# Side-chain substitutions in an antibody Fv against HlyU

The target was the bacterial transcriptional activator HlyU, or possibly one domain of it. The site spanned several strands, their adjoining loops and a helical stretch near the C-terminus.

Target sequence: MSFLKSLFGGRKPAEDRPPAETGRIEHNGFVIIARPYKVGGEYQTAGLITREIGGVLREHGFVRAERHGTLEAAGDYSLTKGRQIVDQLGERLFD

Starting Fv: VH: QVQLVQSGAEVKKPGSSVKVSCKASGYDLSDYLTSWVRQAPGQGLEYLGYIFIAMGLKNYNEKFKGRVTITADKSTSTAYMELSSLRSEDTAVYYCARNNPNVDDPGSRYVWGQGTMVTVSS VL: DVVMTQSPLSLPVTLGQPASISCRSSQSLVYFDGNNLLNWFQQRPGQSPRRLIYKASNRDSGVPDRFSGSGSGTDFTLKISRVEAEDVGVYYCMQSLQPLGTFGQGTKLEIK

The two are predicted to dock like this:
Amino acid sequence: MSFLKSLFGGRKPAEDRPPAETGRIEHNGFVIIARPYKVGGEYQTAGLITREIGGVLREHGFVRAERHGTLEAAGDYSLTKGRQIVDQLGERLFD
Amino acid sequence: QVQLVQSGAEVKKPGSSVKVSCKASGYDLSDYLTSWVRQAPGQGLEYLGYIFIAMGLKNYNEKFKGRVTITADKSTSTAYMELSSLRSEDTAVYYCARNNPNVDDPGSRYVWGQGTMVTVSS
Amino acid sequence: DVVMTQSPLSLPVTLGQPASISCRSSQSLVYFDGNNLLNWFQQRPGQSPRRLIYKASNRDSGVPDRFSGSGSGTDFTLKISRVEAEDVGVYYCMQSLQPLGTFGQGTKLEIK
Repeated sequence: MSFLKSLFGGRKPAEDRPPAETGRIEHNGFVIIARPYKVGGEYQTAGLITREIGGVLREHGFVRAERHGTLEAAGDYSLTKGRQIVDQLGERLFD
Repeated sequence: QVQLVQSGAEVKKPGSSVKVSCKASGYDLSDYLTSWVRQAPGQGLEYLGYIFIAMGLKNYNEKFKGRVTITADKSTSTAYMELSSLRSEDTAVYYCARNNPNVDDPGSRYVWGQGTMVTVSS
Repeated sequence: DVVMTQSPLSLPVTLGQPASISCRSSQSLVYFDGNNLLNWFQQRPGQSPRRLIYKASNRDSGVPDRFSGSGSGTDFTLKISRVEAEDVGVYYCMQSLQPLGTFGQGTKLEIK
């Protein structure tokens, strides 16, 4: 959530926002965030894996081919894919 | 026709900034990565960073220590790269490129702009 | 950061003969799905780069079948089965496993 947006009421709104987060899990010291986005009448599998390293938040965005008829299905699948990425790559995501 | 058209050549003094534009046509700018890559005269390719609007993501090459800023305006289908505190070694051709963030899509093309020469000299 | 090292850096080739360019990464480029996230680009003189190969071995659309990519993990090869005059230029490998890609130094292919 954008804390700055709430502090600056009445000012120019922030630029375009990322897709709504549909789910979030912690896995092996990483945070996996589902961010499926709408493409036509479907939702693209997509998400973000983050970790704070040396005081800096590092991010790995991913997009997969699978599309889903509902936001919930896309979100669930995005979390599953994020977990698979962490299981196989781990620390290599950011090094 | 997928096409990226960049702004014209620039001559800049050390310490100033340059902002290069990259106008996309034939596709939705939000759905692809727009990457920035530079090439100093006679040298190789160097990745500066990217923007991915649909996911709200940006990423920058640490080498530039916050001197590079990448933005986009969906309403004009245009991406921008700004490089500040220019030095003579920043003299290069700057390219924008579209690439597909979905690694499973084998038919998606990497599409490059024509390049923008930025010359930094006193 | 993932370092990409190409060899040779200069490659003179007789027209019609094969050419081979090596690329080595400082760490494995295997993604969670088994794909190797290694790309090859061609830059002809005076032109913007063009992708030839993605995921180590897949030719991009419109790339002649005389170009092939192979390798896995940390060792990759671009081969041209029969060099043509239009193949003159600089060839770059690039990893796309990390948030930002990194390029090899480039290999300048010339007709001798």

Numbering is sequential along each chain. Binder residues carry a VH or VL prefix, and unprefixed residues are the target's. Initially, VH lay across the strands around Y37, L48 and V63, while VL met H60, R64 and the helical residues I85, Q88 and L89. All structures and binding outcomes here were computed, and none was measured. Each mutant was built on and compared with the reference, meaning the best design up to that point.

## 1. VL Y31M/L97H

VL Y31, in CDR-L1, hydrogen-bonded to H60 and rested against L89, while VL L97, in CDR-L3, only grazed H60. The mutant was predicted to bind worse and was dropped. It could not be placed reliably on the target. Losing the tyrosine's ring and hydroxyl was a plausible cause, though the histidine may have contributed.

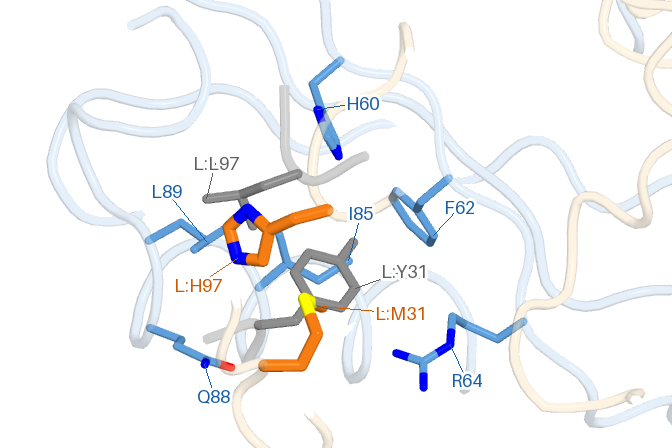
VL Y31M/L97H near H60 and L89, with old side chains in gray, new ones in orange and target residues in blue. Each close-up shows one of several predicted models, with close polar atoms joined by dashes; some don't hold up in repeat predictions, and the text doesn't count them.

## 2. VH I53L / VL Y31H

VH I53, in CDR-H2, had no consistent target contact, whereas VL Y31 bridged H60 and L89. The calculation disfavored this pair, so the start remained the reference. No dependable complex emerged. Histidine is aromatic but shorter than tyrosine and may not have spanned the same gap, although its effect was not isolated.

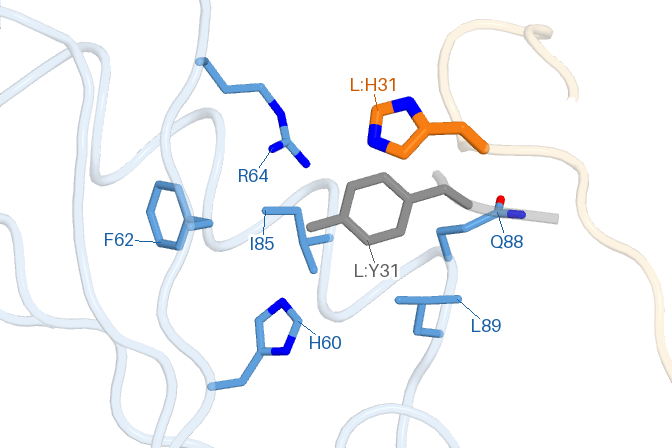
VL Y31H with H60, F62, I85 and L89.

## 3. VL L97F

The leucine at VL 97 made only glancing contact with H60. With phenylalanine there, the Fv was predicted to bind far better and became the reference.

The ring lay against L89 and R92, while hydrogen bonds from VL F32 to Q88 and from VL Q98 to R92 disappeared. As the only substitution, it earned the credit. Covering a leucine and an arginine's long side chain with a broad nonpolar face probably outweighed the lost bonds.

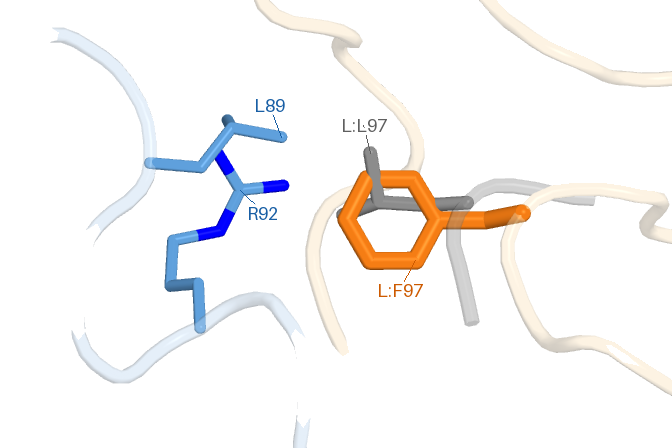
VL L97F beside L89 and R92.

## 4. VH L57D/N102M

VH L57, in CDR-H2, touched L48, and VH N102, in CDR-H3, sat against A65. This mutant underperformed badly in silico and was set aside. Its placement was too uncertain to read contacts from. A carboxylate beside nonpolar L48 could have been costly, as could fitting a longer side chain next to A65.

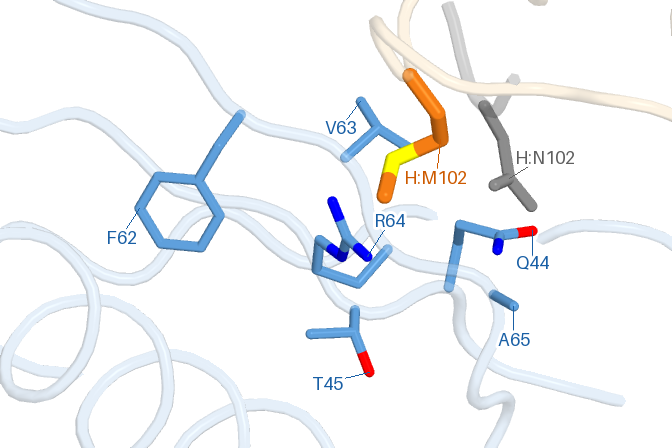
VH N102M laid onto the reference's pose, near V63, R64 and A65.

## 5. VH M55Q/P101M

VH M55 nestled among R35, Y37, A46 and G47, with its backbone hydrogen-bonded to R35, and VH P101 touched V63. The substitutions were predicted to be harmless but offered no gain, and neither was kept.

VH Q55 retained that bond and the Y37 contact and added a bond to the R35 backbone, but lost the other packing. VH M101 spread over G61, F62 and V63. Gains and losses may have cancelled.

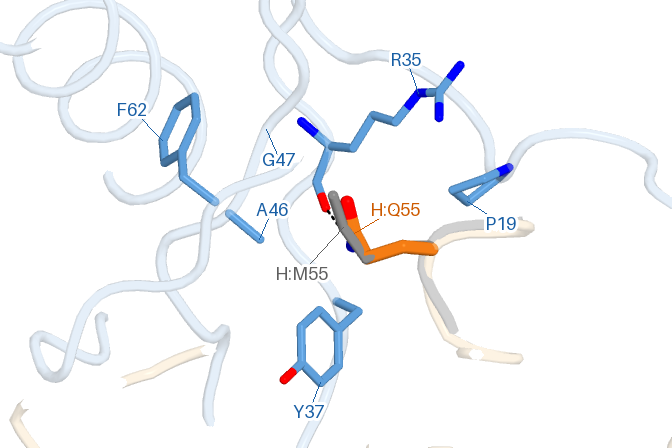
VH M55Q among R35, Y37, A46 and G47.

## 6. VH P101N / VL Y31K

In the reference, VH P101 leaned on V63, and VL Y31 contacted L89 and H60, hydrogen-bonding to the latter. The pair was strongly disfavored by the calculation and was discarded. No trustworthy geometry was available, but lysine would have replaced a ring with a positive charge near L89 and R64. Removing the proline might also have loosened CDR-H3.

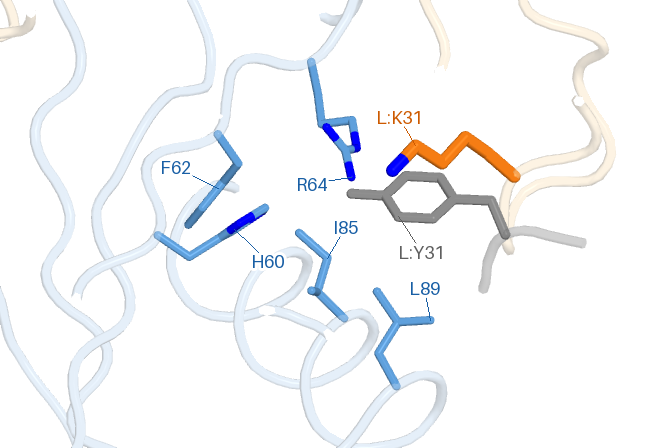
VL Y31K with H60, R64 and L89.

## 7. VH D31Q/L57H

VH D31, in CDR-H1, brushed Y37 and K38, while VH L57 lay on L48. Predicted binding was essentially unchanged, and the reference stood.

VH Q31 settled against Y37, and VH H57 kept L48 while hydrogen-bonding to E59. Further polar contacts appeared, including a salt bridge from VH E62 to R58. Such bonds may have done little more than replace bonds to water.

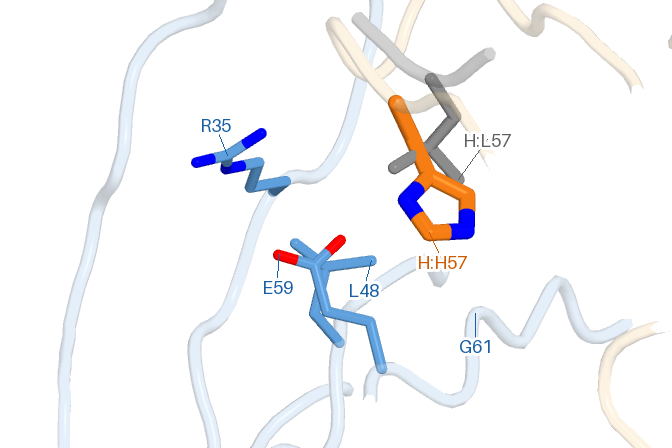
VH L57H near L48 and E59.

## 8. VH D31G/L57F

These substitutions replaced the same aspartate at the edge of Y37 and K38 and the same leucine on L48. The mutant was predicted to bind far worse and was not retained.

The Fv shifted on the target. VH F57 reached L4, L48 and G61, and VH G31 scarcely met Y37. Meanwhile, VH M55 lost its bond to R35 and VL F97 left L89. The bulkier ring may have displaced the binder, though glycine's flexibility could also have mattered.

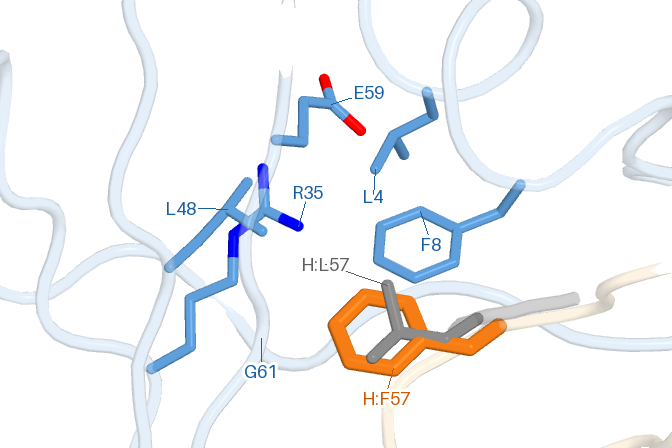
VH L57F with L4, L48 and G61.

## 9. VH D31L/V103P

VH D31 only skimmed Y37 and K38, and VH V103, in CDR-H3, had no stable partner. The calculation favored this mutant, and both substitutions entered the reference.

VH L31 packed against Y37 and V39, and VH P103 against R64. Leucine probably suited that nonpolar patch better than aspartate, and proline may have stiffened its loop. Their contributions were not separated here.

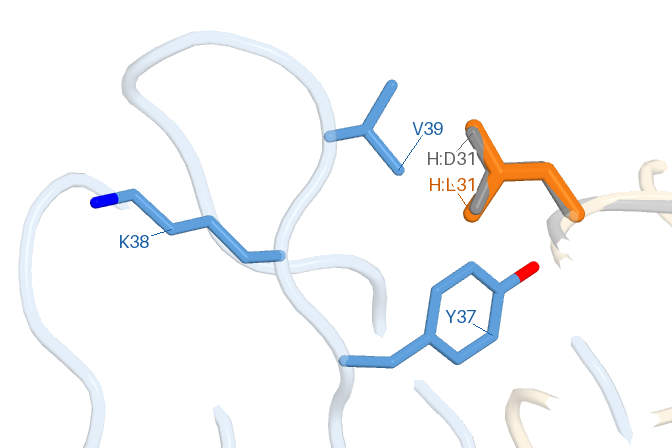
VH D31L beside Y37, K38 and V39.

## 10. VH D104I / VL Y31A

VH D104, in CDR-H3, rested on A65, while VL Y31 still engaged H60 and L89. Replacing both was predicted to be very harmful, so the reference stayed.

VL A31 had no lasting contact, and VH I104 hardly reached R64. The salt bridge from VL D33 to R64 also vanished, along with the bond from VH M55 to R35. Likely causes were the space left by the tyrosine and the removal of an acid near R64.

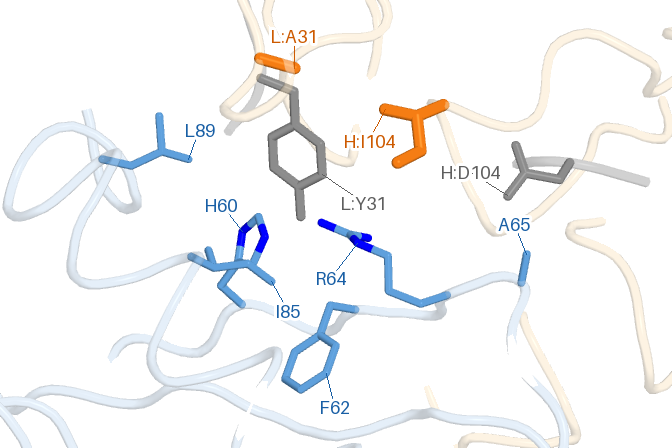
VL Y31A and VH D104I with H60, R64, A65 and L89.

## 11. VH F52M/M55T

In CDR-H2, VH F52 spanned Y37 and V63, and VH M55 covered R35, Y37, A46 and G47. In silico, the mutant underperformed by a wide margin and was dropped.

Both new side chains packed only against Y37, although the backbone bond to R35 survived. Mutant 5 had shed similar packing at VH 55 without a net penalty, so the missing ring or threonine's short, branched shape may have made the difference.

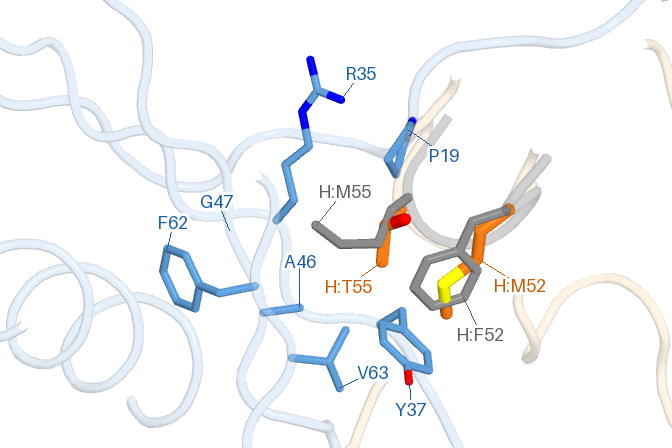
VH F52M/M55T with R35, Y37, A46 and V63.

## 12. VH P103E

The proline at VH 103 lay against R64. Glutamate was predicted to be harmless, with no advantage, and proline was kept.

VH E103 found no steady partner despite the nearby arginine. The proline's contact therefore seemed dispensable, which indirectly suggested that VH L31 mattered more in mutant 9.

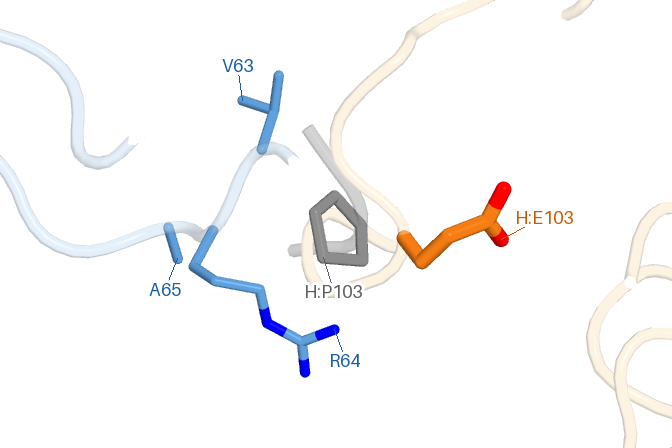
VH P103E near V63, R64 and A65.

## 13. VH G56A / VL S28Y

VH G56, in CDR-H2, was just within reach of P19 and R35, and the backbone of VL S28, in CDR-L1, hydrogen-bonded to R92. The calculation was indifferent to the pair, leaving the reference unchanged.

VH A56 touched P18, while VL Y28 kept the bond and also lay along R92. These peripheral contacts may have buried too little surface to matter.

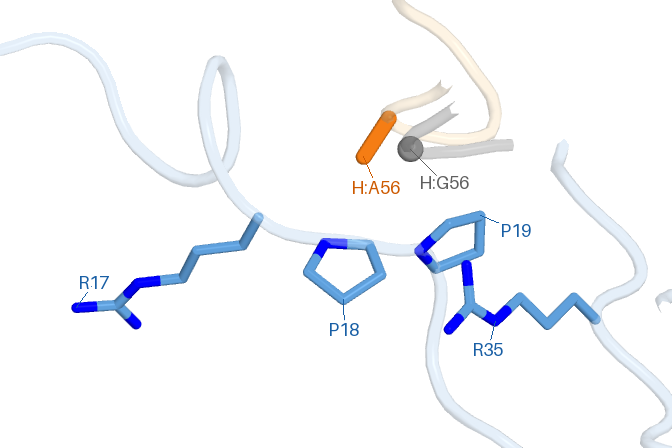
VH G56A beside P18, P19 and R35.

## 14. VL V30T/F97D

VL V30 bonded to R92 through its backbone, and VL F97 covered L89 and R92. This mutant was predicted to bind worse and was not carried forward.

VL D97 held no consistent contact, VL T30 merely grazed L89, and the backbone bonds from VL 28 and VL 30 to R92 were gone. Together with mutant 3, this suggested that the patch rewarded nonpolar coverage over a charge complementary to R92, though threonine may have shared the blame.

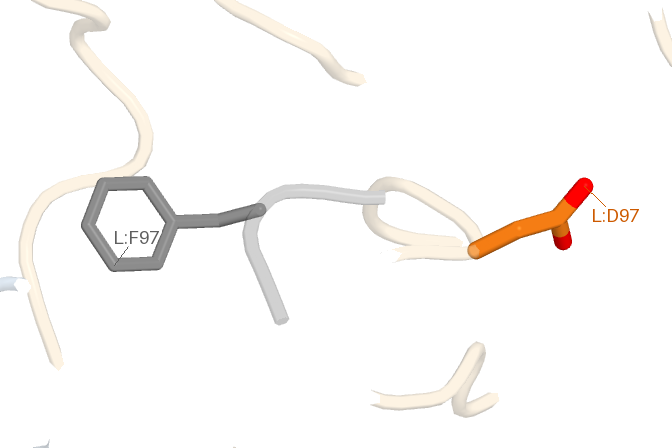
VL F97D, with the reference binder laid onto the mutant's pose and no target residue near enough to draw.

## 15. VL D33E/P99W

VL D33, in CDR-L1, formed a salt bridge with R64, while VL P99, in CDR-L3, had only marginal contact with E59. The mutant outperformed the reference in silico and replaced it.

VL E33 kept the bridge and gained a backbone hydrogen bond to Q88, and VL W99 lay across G61, F62 and V63. Nearby, VL F97 reached L93 and VL Q27 met D95, while VL F32 left L89. The large indole plausibly covered strand surface that proline could not reach, but neither substitution was tested alone.

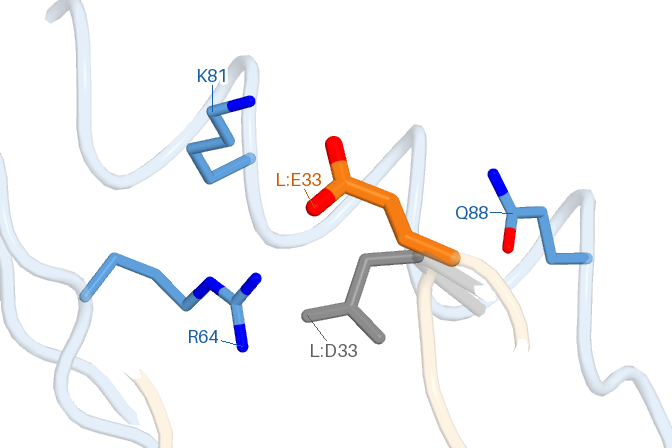
VL D33E with R64, K81 and Q88.

## What the predictions favored

Mutant 15 was the best design overall and was predicted to bind far better than the start. It carried VH D31L/V103P and VL D33E/L97F/P99W.

Final Fv: VH: QVQLVQSGAEVKKPGSSVKVSCKASGYDLSLYLTSWVRQAPGQGLEYLGYIFIAMGLKNYNEKFKGRVTITADKSTSTAYMELSSLRSEDTAVYYCARNNPNPDDPGSRYVWGQGTMVTVSS VL: DVVMTQSPLSLPVTLGQPASISCRSSQSLVYFEGNNLLNWFQQRPGQSPRRLIYKASNRDSGVPDRFSGSGSGTDFTLKISRVEAEDVGVYYCMQSFQWLGTFGQGTKLEIK

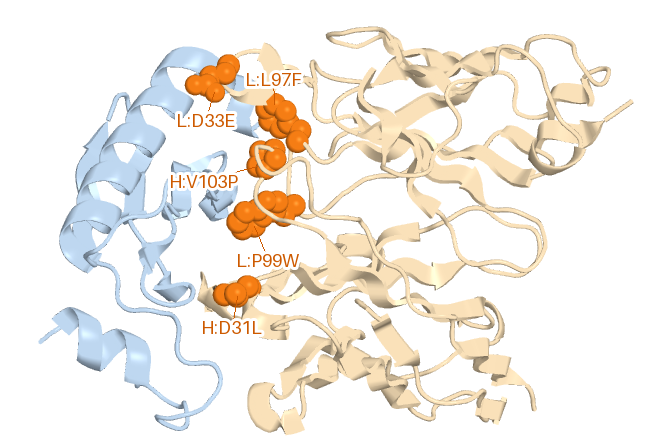
The final complex, with the target in pale blue, the binder in pale orange and side chains that differ from the start as orange spheres.

On the helical side, the predictions favored aromatic coverage. The clearest case was phenylalanine at VL 97, against L89 and its neighbors. Tyrosine at VL 31, bridging H60 and L89, also appeared important: every mutant replacing it fared worse, though each carried a second substitution.

Across the strands, the favored designs used nonpolar side chains: VH L31 on Y37 and V39, VH F52 and VH M55 around Y37, and VL W99 over G61 to V63. Acids at VL 33 and VH 104 paired with R64. Leucine or histidine appeared to fit at VH 57, beside L48, while VH 56, VH 103 and VL 28 tolerated change.

The predictions argued against charge at VL 97, aspartate or phenylalanine at VH 57, and trimming VH F52 and VH M55 together, all on evidence from paired substitutions. Extra peripheral contacts often bought nothing. The calculation preferred a binder that covered the nonpolar patches at Y37, V63 and L89 while keeping its polar links to R35, H60 and R64.